Side-chain replacements in a minibinder against a bacterial aldehyde-activating protein

Target sequence: MRTYTGGCACGANRYEINTEPLLMAHCQCRDCQEATGSGHASVLVFPKSGAKLSGSVTEYSTKADSGETKKRAFCPTCGSPLYTFLESMPEVFVIKAGSLDDPTVFQPQMVVYTDSGCAWDYIDPALPSYPKMSPST

Starting binder, 64 residues: GGKRGEEEEEDEFRAAIREMEERRIKRFLEENGDEDMSEEEREEAEELIRLYEMLIEHPHDIFG

The site spans strands and loops of the target. The binder's first helix lies against target Met110, Val112 and the stretch from Tyr130 to Met133, while its second covers target Leu22, Pro47 and Met89. Its C-terminal loop runs past target Asp65, Ser66 and Lys70, placing binder Phe63 among target Leu23, Ala25, Cys27, Val112, Tyr113 and Met133.

All structures and binding effects described here are computed, and none has been tested experimentally. Each candidate is built on, and compared with, the baseline, meaning the best design so far.

1. With R23Q and R24E, the candidate is expected to be a weaker binder. Position 23 has no lasting contact either way, but binder Arg24 rests against target Glu20, and its replacement does not. Putting an acid near that glutamate may be the cost.

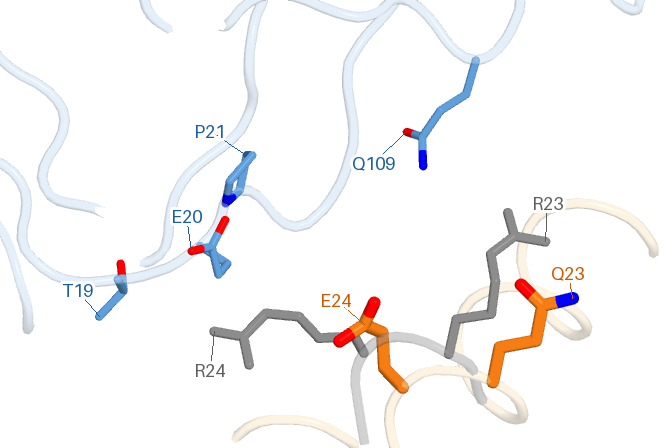
R23Q and R24E near target Glu20, Pro21 and Gln109, with old side chains gray, new ones orange and target residues blue. These views use one predicted model apiece and draw its polar contacts as dashes; some don't hold up in repeat predictions, and the text doesn't count them.

2. The pair E31Q and H58D is computed to be unfavorable. Position 31 stays off the target, and position 58 only grazes target Met89. Nearby, binder Asp61 loses its hydrogen bond to target Ser88 and sits close to the like-charged target Glu68, so an added acid may unsettle the loop.

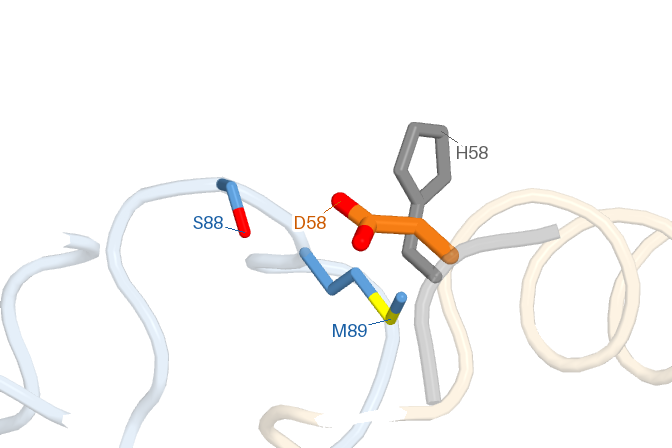
H58D beside target Ser88 and Met89.

3. Combining Y52M and G64Q gives a candidate expected to be a much weaker binder. Methionine still touches target Leu22 but lacks the tyrosine's hydrogen bond to its backbone. Binder Gln64 adds contacts with target Cys29, Asp65, Lys70 and Tyr113, among others, yet binder His60 and Ile62 lose some packing. Either replacement could be responsible.

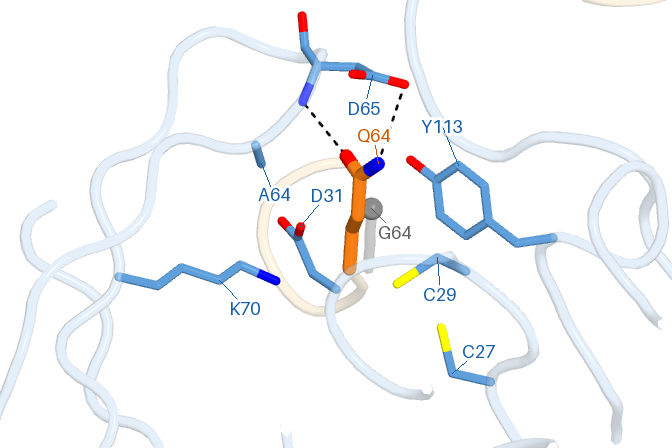
G64Q among target Cys29, Asp65, Lys70 and Tyr113.

4. L48R with Y52L is computed to be unfavorable. Binder Arg48 reaches the backbone of target Glu20 and Pro21, whereas the old leucine only brushed target Leu22. Binder Leu52 keeps the packing on Leu22 but has no hydroxyl to bond with it, a loss the arginine may not offset.

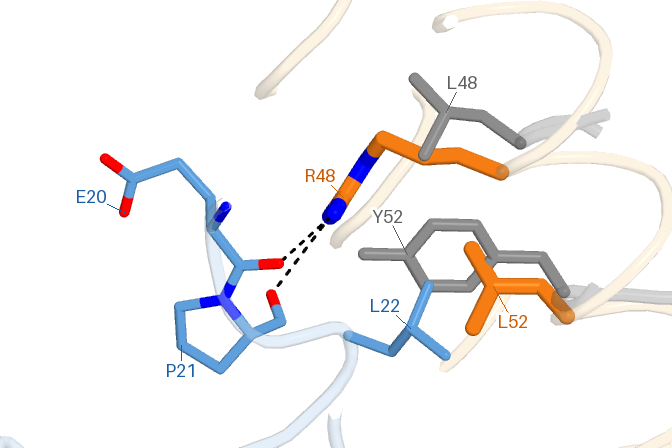
L48R and Y52L beside target Glu20, Pro21 and Leu22.

5. The candidate carrying A16H and H60N is expected to be a stronger binder. Where alanine hardly reached the target, binder His16 packs against Met110 and Pro128 and hydrogen-bonds to Tyr130. At position 60, asparagine gives up packing on target Ser134 and Pro135 but hydrogen-bonds to Tyr113 and the Ser134 backbone. Either may help, and both enter the baseline.

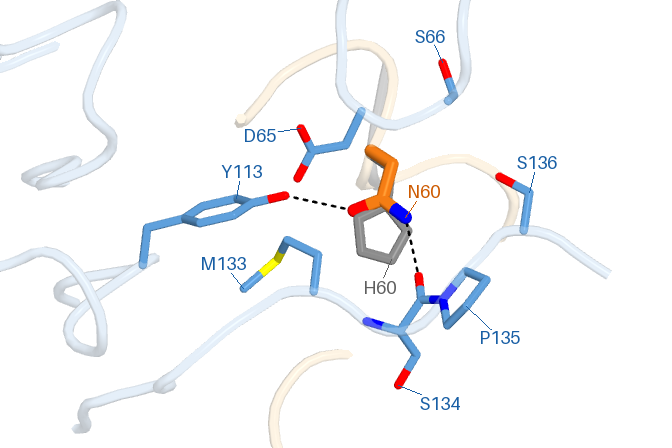
H60N among target Asp65, Ser66, Tyr113, Met133 and Ser134.

6. Together, M54F and I62V are computed to be favorable. Binder Phe54 covers target Leu86 and Met89, where methionine touched Met89 and Glu91. The shorter binder Val62 withdraws from Leu86 and Met89 while retaining its backbone bond to target Lys70. The ring plausibly takes over this hydrophobic patch, and both replacements are kept.

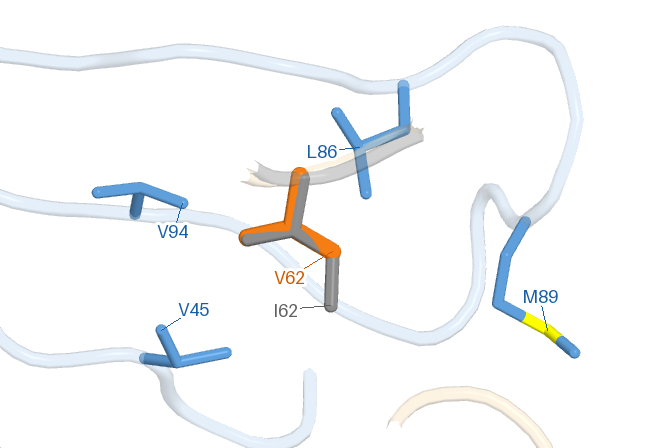
I62V near target Val45, Leu86, Met89 and Val94.

7. E10H and M20I leave predicted binding about the same. Unlike the glutamate, binder His10 engages the target, from Met133 to Pro135, while binder Ile20 keeps target Gln109 but loses Leu23. Gain and loss may cancel, and the baseline stands.

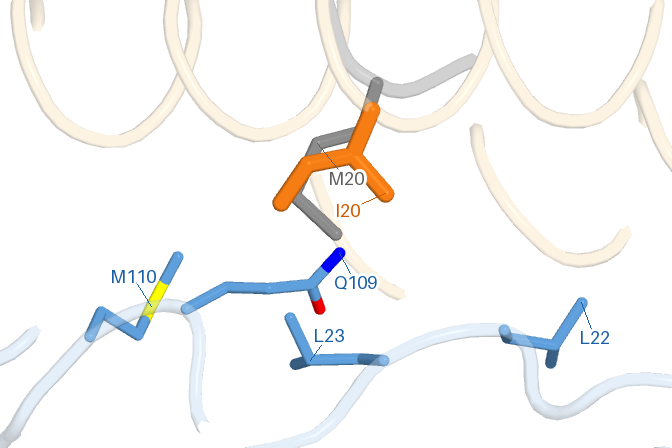
M20I near target Leu23, Gln109 and Met110.

8. Introducing G2L and E35D is computed to be essentially neutral. Neither binder position holds a persistent contact before or after, which probably explains the indifference. Neither replacement is kept.

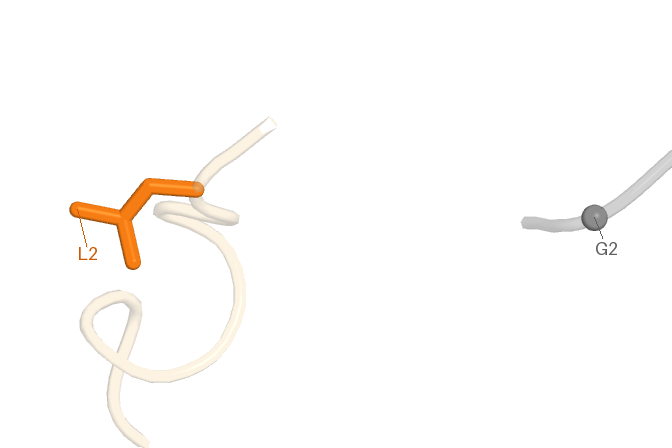
G2L, with the old binder overlaid on the new pose and no target residue near enough to draw.

9. A candidate with E12A and M20L is expected to bind about as well as the baseline, which is retained. Position 12 only skims target Tyr130 in either form. Like isoleucine before it, binder Leu20 touches target Gln109 without Leu23, suggesting that the methionine's extra reach matters little.

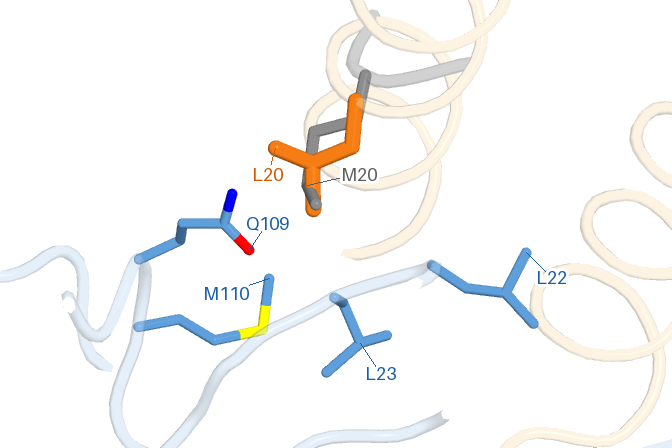
M20L near target Leu23, Gln109 and Met110.

10. L51I and F63Y are computed to be strongly unfavorable. Binder Ile51 preserves the leucine's contacts and adds target Glu91. Binder Tyr63 stays in the phenylalanine's pocket but loses both packing and a backbone bond with target Tyr113. A hydroxyl may suit this largely nonpolar pocket poorly, although the branched isoleucine could also disturb its helix.

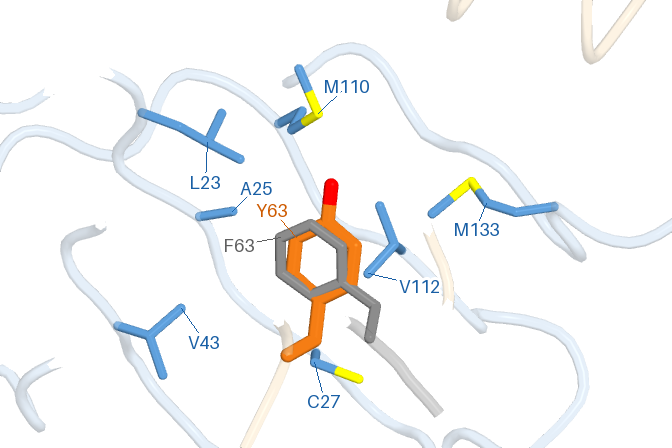
F63Y among target Leu23, Ala25, Cys27, Val112 and Met133.

11. A much weaker binder is expected from E12P with F63A. Alanine gives up all of the ring's pocket packing, leaving position 63 with only a backbone bond to target Lys70. The emptied pocket is a likely cause, though binder Pro12, still marginal to target Tyr130, may also distort the first helix.

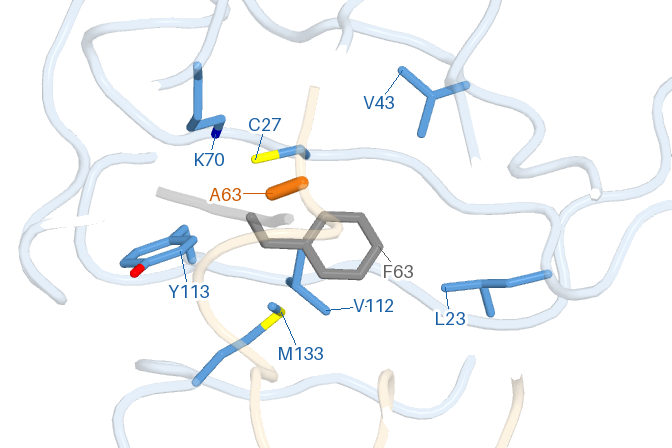
F63A near target Leu23, Cys27, Lys70, Val112 and Tyr113.

12. With E6D and E10H, the candidate is expected to be a stronger binder and becomes the baseline. Neither glutamate had a stable contact. Binder Asp6 now forms a salt bridge with target Lys132 and touches Ser134, while binder His10 meets target Ser136. Since E10H brought no net gain alongside M20I, the aspartate or the pairing may be what counts.

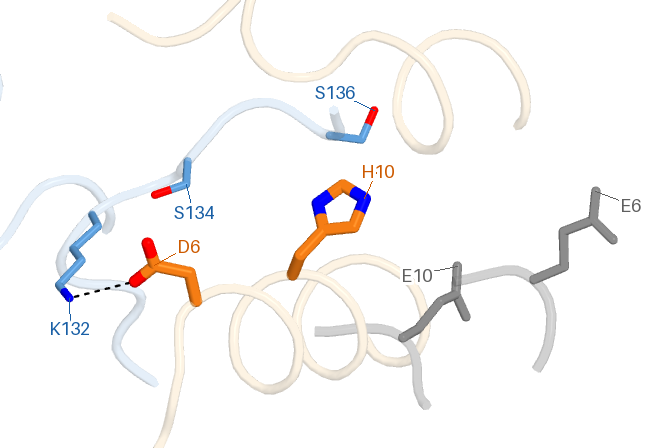
E6D and E10H by target Lys132, Ser134 and Ser136, with the old binder overlaid on the new pose.

13. G2L paired with Y52M is computed to be strongly unfavorable. Position 2 remains clear of the target, and binder Met52 again packs on target Leu22 without bonding to its backbone. Because G2L was tolerated in candidate 8, the missing tyrosine is the likelier cause.

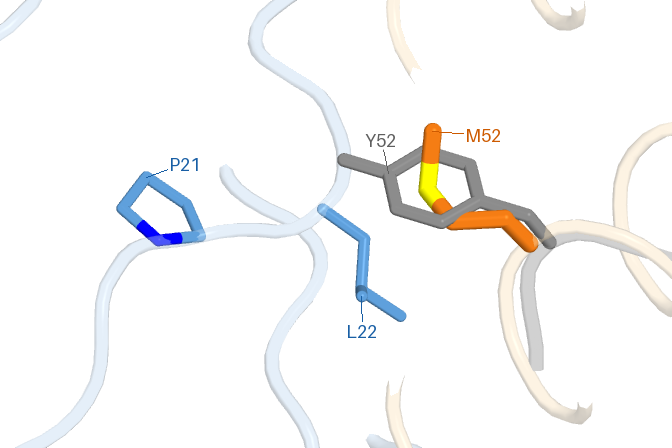
Y52M beside target Pro21 and Leu22.

14. L55I and G64Q yield a candidate expected to be a weaker binder. Binder Ile55 adds target Leu23 to its Leu22 contact, and binder Gln64 again reaches target Cys29, Asp65 and Tyr113. These local gains do not explain the outcome, but binder Asp6 and Glu9 lose contacts with the target's tail, hinting at a shifted pose.

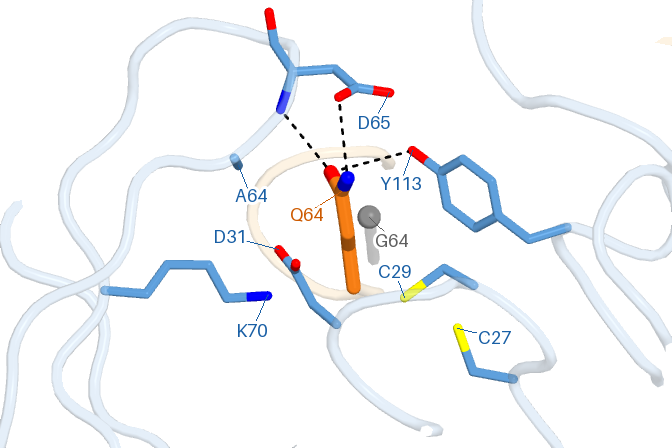
G64Q near target Cys29, Ala64, Asp65 and Tyr113.

15. The combination of E47L and G64Q is computed to be unfavorable. Position 47 trades a hydrogen bond to target Ser49 for packing on Leu22, Pro47, Glu91 and Val92. Binder Gln64 contacts target Cys29, Lys70, Arg72 and Tyr113 but lacks the glycine's backbone bond to Asp65. Either lost bond could contribute.

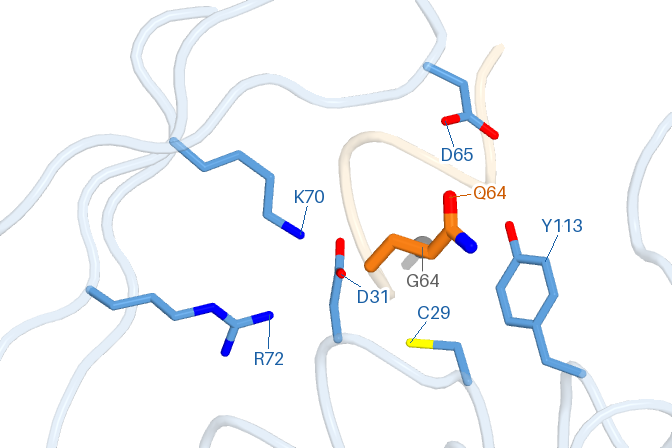
G64Q near target Cys29, Lys70, Arg72 and Tyr113.

16. With G2L and G64Q, a much weaker binder is expected. Binder Leu2 only brushes target Ser136, and binder Gln64 makes many contacts around target Asp65 while binder Asp6, Glu9 and His10 lose some of theirs. Given the earlier tolerance of G2L, the glutamine is the main suspect. Glycine may allow a fit that a larger residue disturbs.

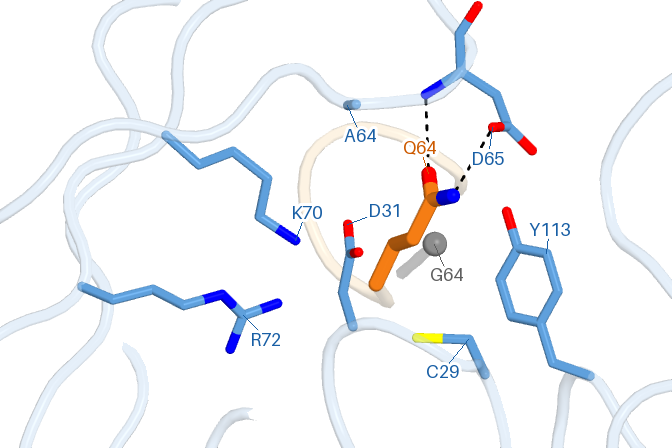
G64Q among target Cys29, Asp65, Lys70, Arg72 and Tyr113.

17. L48R together with F54L is computed to be strongly unfavorable. Binder Arg48 again bonds to the backbone of target Glu20 and Pro21, while binder Arg24 loses its bond to Glu20, so the arginines may compete. Binder Leu54 keeps target Met89 but no longer reaches Leu86, probably leaving that patch poorly covered.

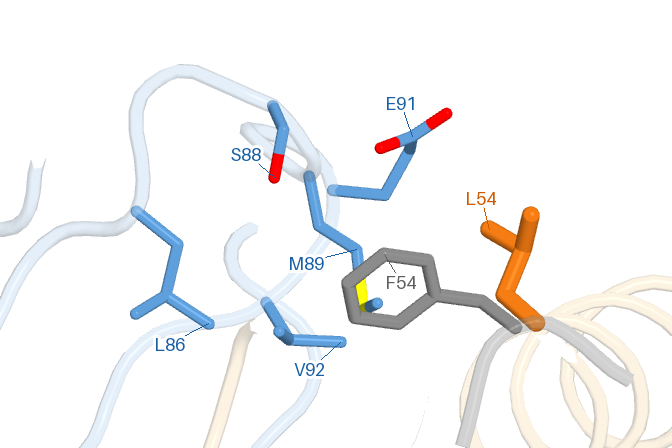
F54L near target Leu86, Met89 and Glu91.

The best design is candidate 12, which carries E6D, E10H, A16H, M54F, H60N and I62V. It is expected to be a much stronger binder than the starting design, and its interface is modeled with confidence.

Final binder: GGKRGDEEEHDEFRAHIREMEERRIKRFLEENGDEDMSEEEREEAEELIRLYEFLIEHPNDVFG

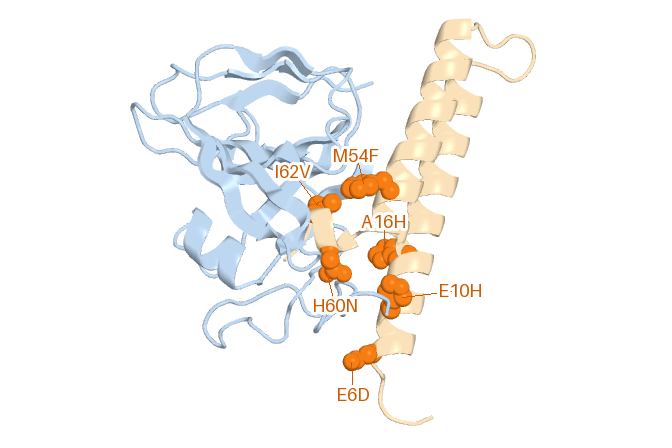
The final complex, with the target pale blue, the binder pale orange and side chains that differ from the start as orange spheres.

The predictions favor a hydrophobic center with well-placed polar groups around it, although the paired replacements leave individual contributions uncertain. Binder Phe63 fills the pocket around target Leu23, Cys27 and Val112, and binder Phe54, accompanied by Val62, covers target Leu86 and Met89. Binder Tyr52 both packs on and hydrogen-bonds to target Leu22, flanked by binder Leu51 and Leu55. On the first helix, binder Phe13 and His16 supply rings against target Met110 and Tyr130, Asp6 complements target Lys132, and Arg24 meets target Glu20. In the binder's loop, the models prefer a small hydrogen-bonding asparagine at 60 and glycine at 64, while position 20 accepts several hydrophobic side chains.

The models disfavor designs that shrink or hydroxylate binder Phe63, put aliphatic residues in place of Tyr52 or Phe54, add acids at 24 or 58, or place arginine at 48. Glutamine at 64 appears only in candidates predicted to be weaker, despite its many contacts, so touching more of this target does not by itself improve predicted binding.